# Minibinder variants against a bacterial DUF1858 domain-containing protein

Target, a DUF1858 domain-containing protein or one domain of it: METLEDYLNRGIKEIIDSHPQVMDILNDYGIGCGACDVGTCLLKDIVSLHPISKEQEQALMNRIAAVL

Starting minibinder: PSLEELLEEGKRLMREELEEFREMAREIRENAGGMSAEEERLAVRSAAAFIFDRINAIPGKYYRKLASDPALVEELVRALHEVHRRMREVVNQ

The two are predicted to dock like this:
């Protein structure tokens, strides 16, 4: 069983290939999924290096976990 | 230039962007008078997002050139992830 923690350490292209809804979720919070040209940015880095509130970050993570 | 020289160029460019981010974060924090803690946190993360976009474009400049040697591509990706880790350290100060 894979957890959210497992996906946090996964490259963004791999995640979106298997769970395309994640791209829309990130876009809803103003996070562009196309910022990483080769798709190797880890999900945890994408989330932690963007200016979203702590409440928005928790909501984002909950939404991602729900579609995994 | 050799494949190894291209790899080192990519690494150097990423390290230069990391140093720029460190300077931006330091300046934000030194000039944070009047900011709440949350405002300061978001300002540093805004600078991080700006530099993150620039850093993440660097491997794309080298990926195809290094493609014949997967070990060098892997090293470029590891260098990218190390820079991201260093950025998270700055953000969490």
């Amino acid at each position: 069983m894979e957890t959210l923690e497992d996906y946090l350490n996964r490259g963004i292209k791999e995640i979106i290939d298997s769970h395309p809804q994640v791209m829309d979720i990130l876009n809803d919070y103003g996070i562009g999924c196309g910022a990483c040209d080769v798709g190797t940015c880890l999900l945890k880095d994408i989330v932690s290096l963007h200016p979203i509130s702590k409440e928005q970050e928790q909501a984002l993570m909950n939404r991602i976990a729900a579609v995994l | 230039p050799s494949l190894e020289e291209l790899l080192e160029e990519g690494k150097r460019l990423m390290r230069e962007e990391l140093e720029e981010f460190r300077e931006m974060a330091r300046e934000i924090r030194e000039n944070a008078g009047g900011m709440s803690a949350e405002e300061e946190r978001l300002a540093v993360r805004s600078a991080a997002a700006f530099i993150f976009d620039r850093i993440n474009a660097i491997p794309g400049k080298y990926y195809r050139k290094l493609a014949s040697d997967p070990a060098l591509v892997e090293e470029l990706v590891r260098a990218l992830h190390e820079v991201h880790r260093r950025m998270r350290e700055v953000v969490n100060q």

All structures and outcomes here are computed predictions, not laboratory measurements.

## 1. Position 52

The first replacement is phenylalanine 52 to methionine, in binder helix 2, where the ring lies against target Cys41, Asp45, Ile46, Leu49 and His50. The variant comes out behind in the prediction, so the starting design remains the incumbent. Methionine loses target Cys41 and His50, suggesting that a slender chain covers this patch less well than a ring.

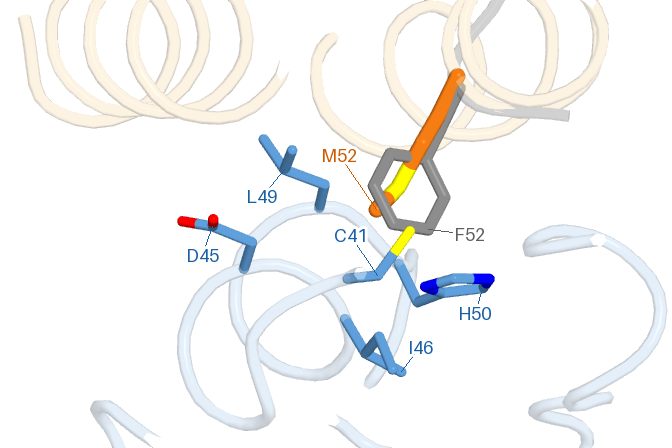
Phenylalanine 52 (old side chain, gray) to methionine (new, orange), with target Cys41, Asp45, Ile46, Leu49 and His50 (blue). In every panel, a dashed line is a polar contact in that particular model; a bond that most other predictions lack is treated as absent in the text.

## 2. Positions 45, 52 and 81

This variant combines arginine 45 to serine, phenylalanine 52 to methionine and histidine 81 to serine. Arg45, in binder helix 2, hydrogen-bonds to the target backbone at Ser48 and His50 and forms a salt bridge with Glu57. His81, in binder helix 3, bonds to the backbone of target Thr40. Computed binding goes down sharply. No reliable complex emerges, so the loss cannot be traced to any one replacement.

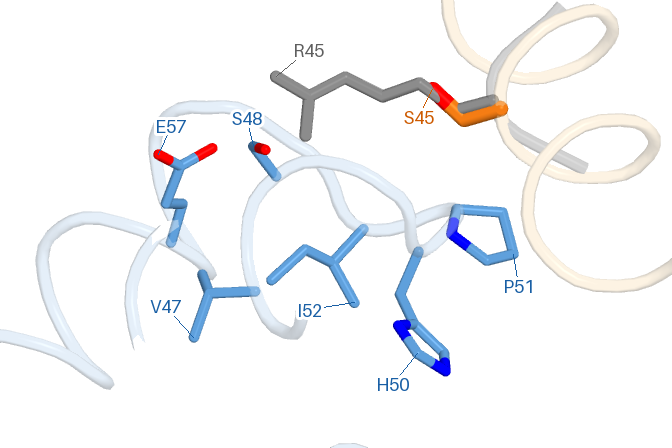
Arginine 45 to serine, with target Ser48, His50, Pro51 and Glu57.

## 3. Position 84

Histidine 84 to arginine replaces a helix 3 residue that touches target Cys41 and hydrogen-bonds to Asp45. The change is expected to hurt. Arginine bonds to target Thr40 instead, while binder Val77 and His81 lose their contacts with that threonine, so the longer chain may displace its neighbours.

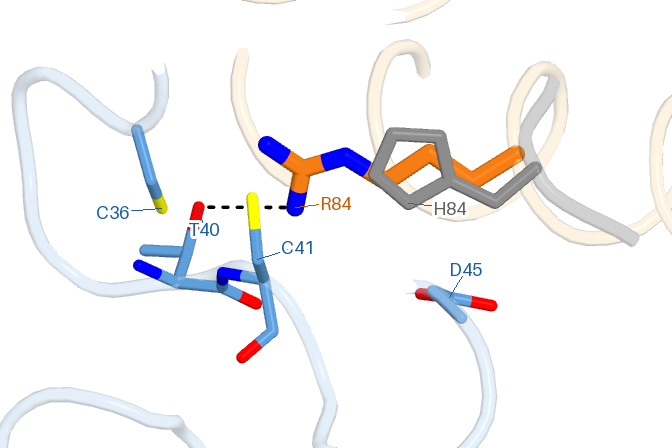
Histidine 84 to arginine, with target Thr40, Cys41 and Asp45.

## 4. Position 56

Asparagine 56 to proline alters helix 2 where it meets target Cys36 and Cys41. Predicted binding is essentially unchanged, and the incumbent stays. Proline rests against target Ala35 and Cys36, perhaps an even trade of loop contacts.

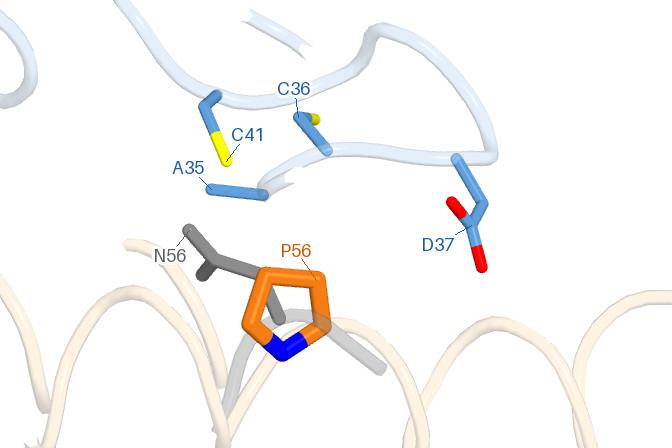
Asparagine 56 to proline, with target Ala35, Cys36 and Cys41.

## 5. Positions 38, 52 and 88

The replacements are glutamate 38 to arginine, phenylalanine 52 to tyrosine and arginine 88 to tyrosine. Binder Glu38 grazes target Ser53 and Lys54, while binder Arg88 forms a salt bridge with target Asp45, which the phenylalanine also touches. The combination is predicted to impair binding severely. Its placement on the target is too uncertain for contacts to explain why.

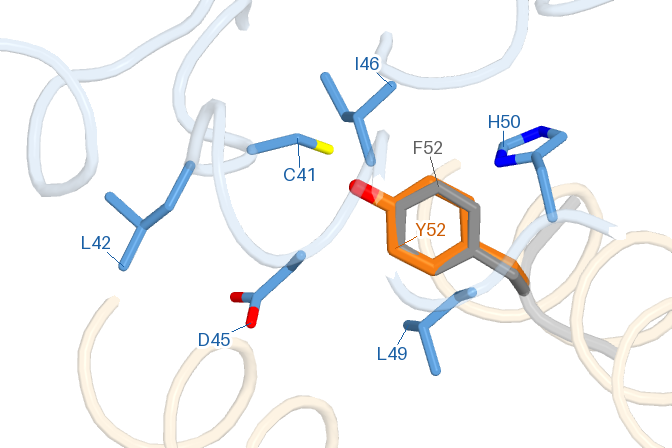
Phenylalanine 52 to tyrosine, with target Cys41, Ile46, Leu49 and His50.

## 6. Position 80

Leucine 80 to glutamine changes a helix 3 residue that only brushes target Thr40. The variant comes out ahead in the prediction and becomes the incumbent. Glutamine hydrogen-bonds to that threonine, probably giving it a polar partner that leucine cannot supply.

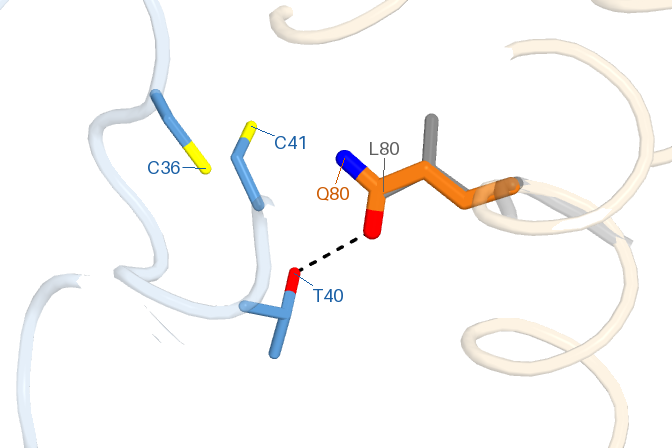
Leucine 80 to glutamine, with target Cys36, Thr40 and Cys41.

## 7. Position 63

Tyrosine 63 to histidine swaps the helix 2 ring that leans on target Val38. Computed binding holds steady, and tyrosine is retained. Histidine reaches the same valine, so either ring seems adequate, although binder Phe52 and Asn56 give up interactions with target Ala35.

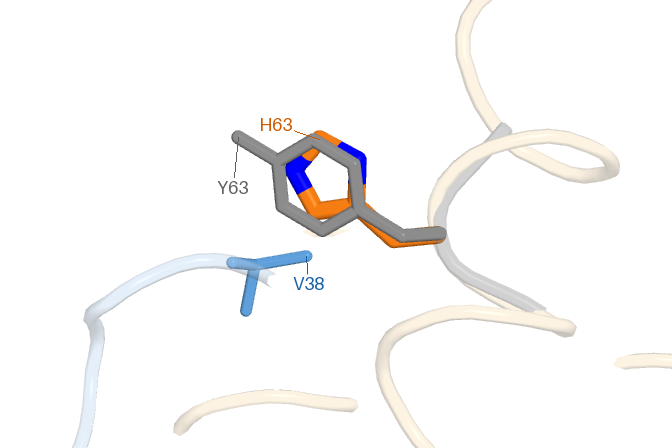
Tyrosine 63 to histidine, with target Val38.

## 8. Position 56

Asparagine 56 to serine shortens a residue that, in the incumbent, bonds to the backbone of target Ala35 and touches Cys36 and Cys41. The prediction is about level, so asparagine stays. Serine still meets target Ala35 and Cys36 without the hydrogen bond, suggesting that this bond adds little.

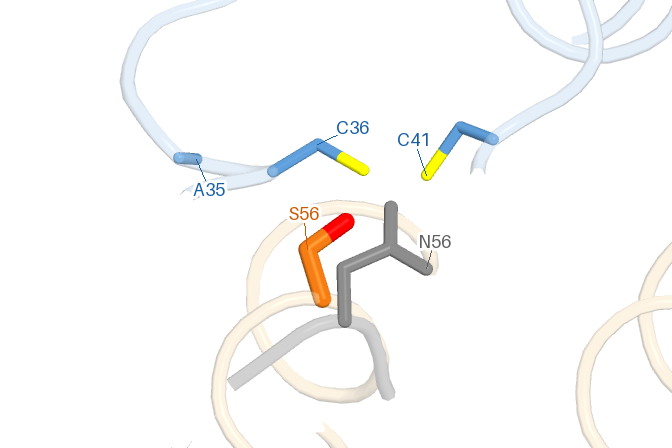
Asparagine 56 to serine, with target Ala35, Cys36 and Cys41.

## 9. Positions 41, 48 and 88

Arginine 41 to tyrosine accompanies alanine 48 to methionine and arginine 88 to serine. Binder Arg41 pairs with target Glu57 and bonds to the Ile52 backbone; binder Ala48 touches target Leu49, and binder Arg88 pairs with target Asp45. The variant comes out far behind in the prediction. Methionine adds contact with target His50, but the salt bridges vanish and binder Leu42 leaves target Pro51 and Ile52. These losses plausibly outweigh the added packing.

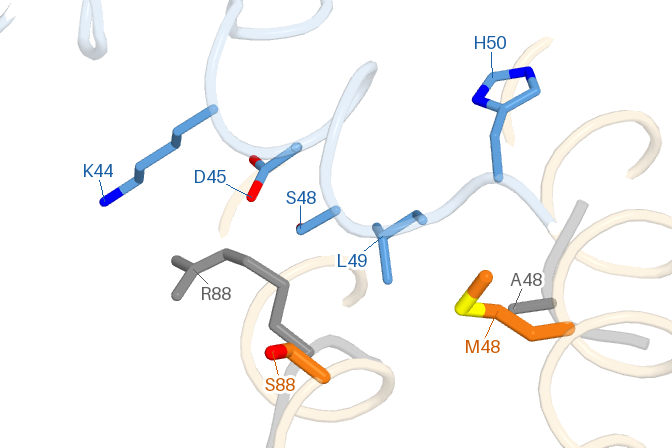
Arginine 88 to serine and alanine 48 to methionine, with target Asp45, Leu49 and His50.

## 10. Positions 42, 45 and 52

Helix 2 takes leucine 42 to valine, arginine 45 to valine and phenylalanine 52 to leucine. The original side chains together cover target Cys41, Ile46 and the stretch from Ser48 to Ile52. Computed binding goes down steeply. Binder Val42 merely skims target Pro51, binder Val45 packs without polar bonds, and binder Leu52 reaches only target Leu49. The smaller residues probably leave the interface underfilled.

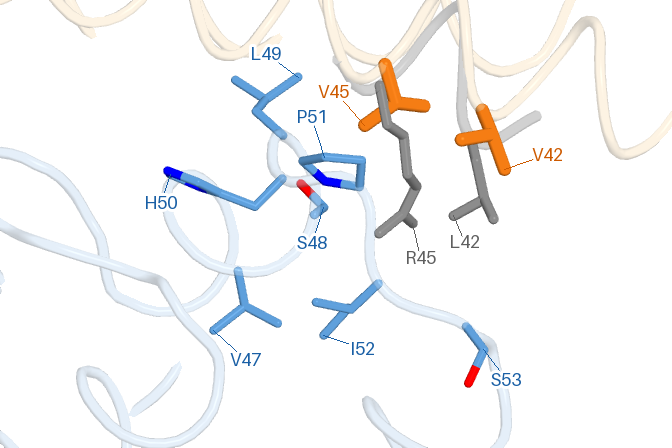
Arginine 45 to valine and leucine 42 to valine, with target Leu49, His50, Pro51 and Ile52.

## 11. Positions 4, 59 and 84

This variant carries glutamate 4 to proline, proline 59 to phenylalanine and histidine 84 to phenylalanine. Binder Glu4, in helix 1, has no lasting target contact; binder Pro59 grazes target Val38, and binder His84 touches target Cys41 and Asp45. The set is predicted to improve binding and becomes the incumbent, keeping Gln80.

Binder Phe59 lies against target Val38 and Thr40, and binder Phe84 against target Asp45 and Leu49, while the new proline remains unengaged. Added hydrophobic packing is a likely cause, and removing a proline may steady helix 2, but no replacement is tested alone.

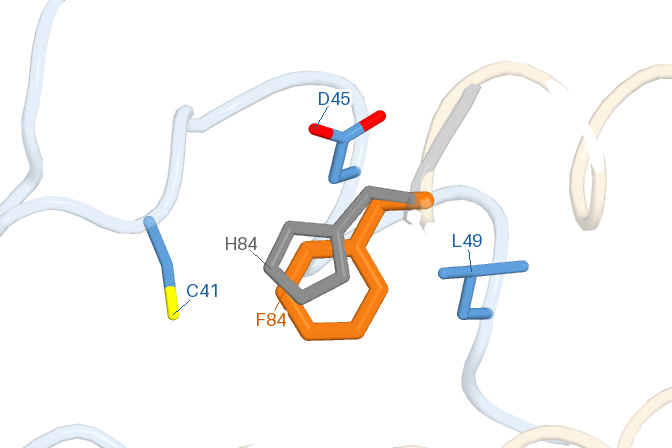
Histidine 84 to phenylalanine, with target Cys41, Asp45 and Leu49.

## 12. Position 84

Phenylalanine 84 to arginine replaces the ring beside target Asp45 and Leu49. This is expected to hurt badly. Arginine touches target Cys41 and Asp45 without forming a salt bridge, and binder Phe59 and Val77 lose target Thr40. As in variant 3, the long, charged chain appears to disturb nearby packing.

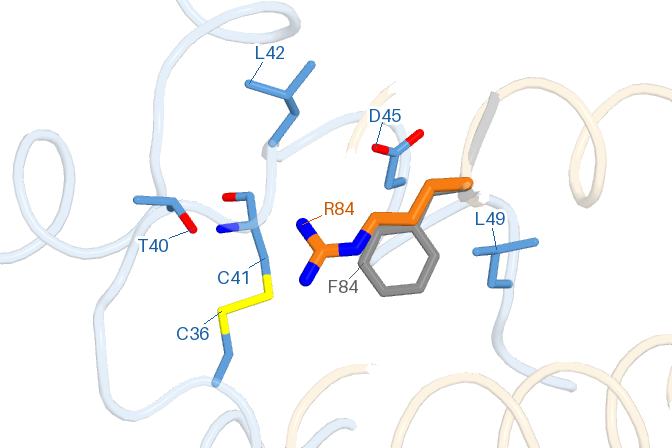
Phenylalanine 84 to arginine, with target Thr40, Cys41, Asp45 and Leu49.

## 13. Positions 45, 48 and 88

Arginine 45 to asparagine joins alanine 48 to glutamine and arginine 88 to histidine. On the target, the first residue holds Glu57 and the backbone of Val47, Ser48 and His50, the second touches Leu49, and the third pairs with Asp45. The prediction puts this variant far behind. Histidine hydrogen-bonds to target Asp45 and Ser48, but asparagine keeps only target Pro51, and binder Arg41 and Leu42 also lose contacts. A loosened hold on this loop is a plausible cause.

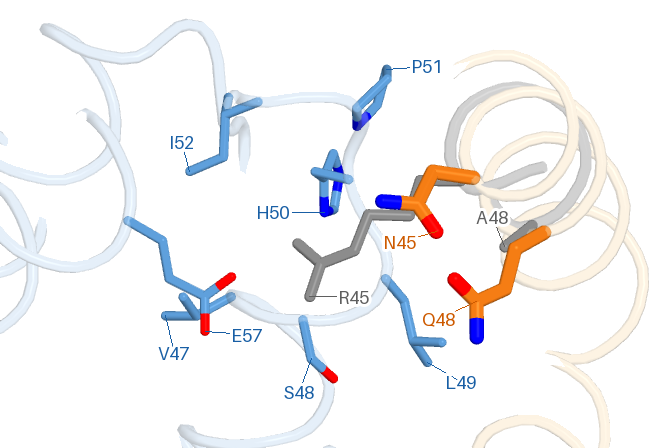
Arginine 45 to asparagine and alanine 48 to glutamine, with target Leu49, His50, Pro51 and Glu57.

## 14. Position 46

Serine 46 to glycine removes a helix 2 side chain resting on target Pro51. Computed binding hardly moves, and the incumbent stands. Glycine makes only faint contact with the proline, implying that the serine contributes little.

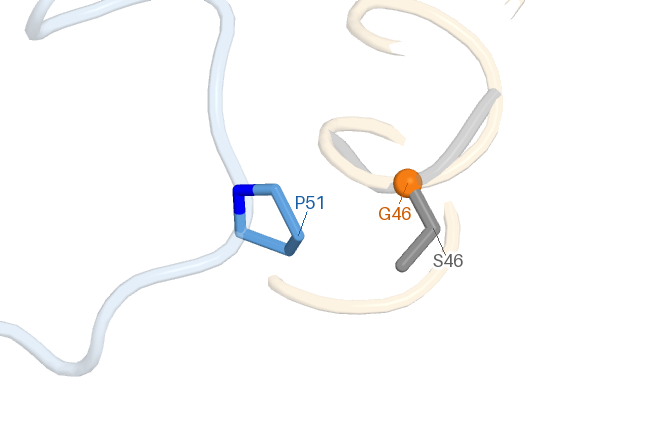
Serine 46 to glycine, with target Pro51.

## 15. Position 88

Arginine 88 to serine now appears alone. The arginine pairs with target Asp45 but also lies near the positive Lys44. The replacement is expected to be neutral and is not kept. Serine hydrogen-bonds to target Asp45 and Ser48, which, with less repulsion, may offset the lost salt bridge. This points toward the other replacements in variant 9, although the incumbent has since changed.

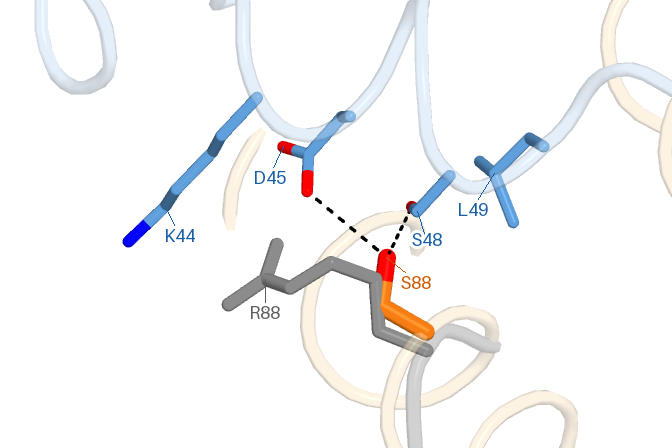
Arginine 88 to serine, with target Lys44, Asp45 and Ser48.

## 16. Position 45

Arginine 45 to phenylalanine puts a ring in place of the group that bonds to the target backbone and Glu57. It is predicted to impair binding greatly. The ring still touches target Ser48, His50 and Pro51 but makes none of the polar bonds, which suggests that packing cannot substitute for them.

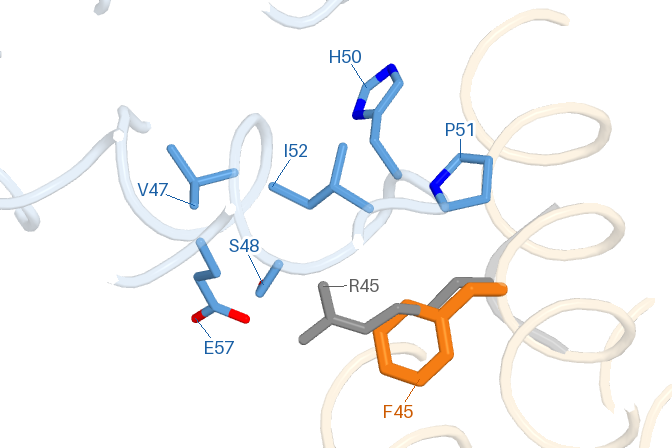
Arginine 45 to phenylalanine, with target Ser48, His50, Pro51 and Glu57.

## 17. Positions 45, 59 and 80

The replacements are arginine 45 to tyrosine, phenylalanine 59 to asparagine and glutamine 80 to phenylalanine. The arginine engages target Glu57 and the backbone around Ser48, and the other two meet target Thr40. Computed binding goes down by a wide margin. Binder Asn59 now bonds to that threonine and binder Phe80 lies against it, while tyrosine offers only packing. Given variant 16, losing arginine's polar bonds could suffice to explain this.

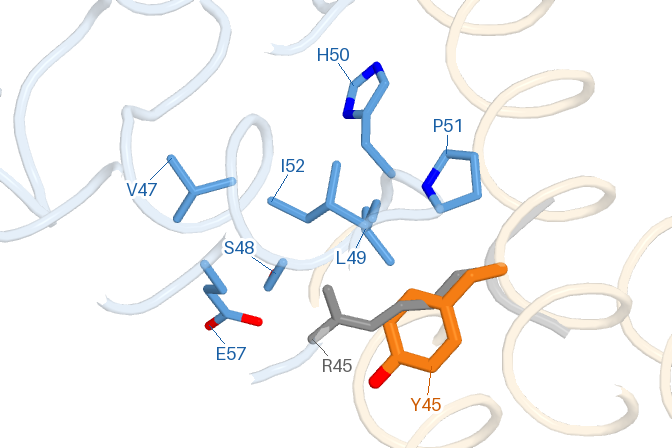
Arginine 45 to tyrosine, with target Ser48, Leu49, His50, Pro51 and Glu57.

## 18. Position 46

Serine 46 to glutamate adds length and charge to the residue touching target Pro51. The prediction shows no clear difference, and serine stays. Glutamate keeps the same contact, so, as with glycine, the position appears tolerant.

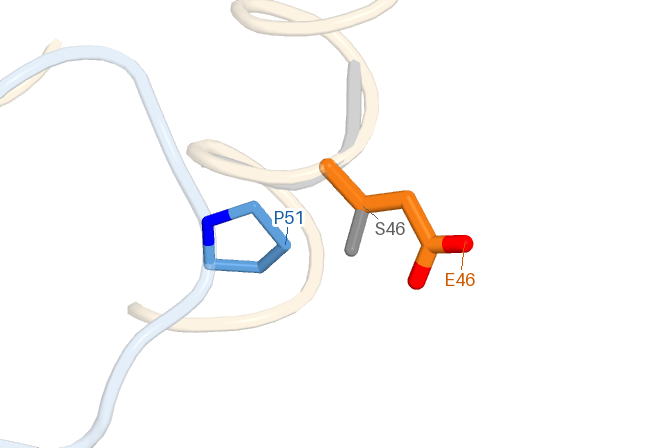
Serine 46 to glutamate, with target Pro51.

## The resulting design and what the target favors

Variant 11 is the best overall and comes out far ahead of the start in the prediction, with a confidently modelled interface. It carries glutamate 4 to proline, proline 59 to phenylalanine, leucine 80 to glutamine and histidine 84 to phenylalanine.

Final minibinder: PSLPELLEEGKRLMREELEEFREMAREIRENAGGMSAEEERLAVRSAAAFIFDRINAIFGKYYRKLASDPALVEELVRAQHEVFRRMREVVNQ

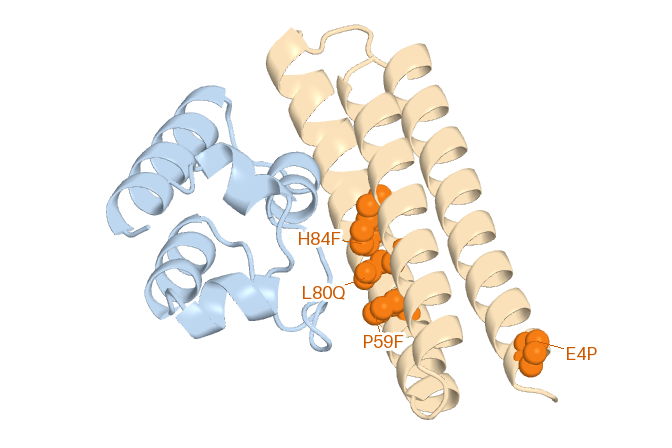
The final complex, with the target pale blue, the binder pale orange and side chains that differ from the start as orange spheres.

On binder helix 2, the predictions favor arginine at 45, which can donate hydrogen bonds to the target backbone at Val47, Ser48 and His50 while pairing with Glu57. They also favor phenylalanine at 52, against target Cys41, Ile46, Leu49 and His50. Binder Arg41 and Leu42 appear to support this region, though neither is replaced alone.

On helix 3, they favor glutamine at 80 as a polar partner for target Thr40. Phenylalanines at binder 59 and 84, facing target Val38 and Leu49 respectively, are favored as part of a set with proline at 4.

Binder positions 46, 56, 63 and 88 tolerate the single replacements tried. The predictions argue against arginine at 84, methionine at 52, and short or aromatic side chains at 45.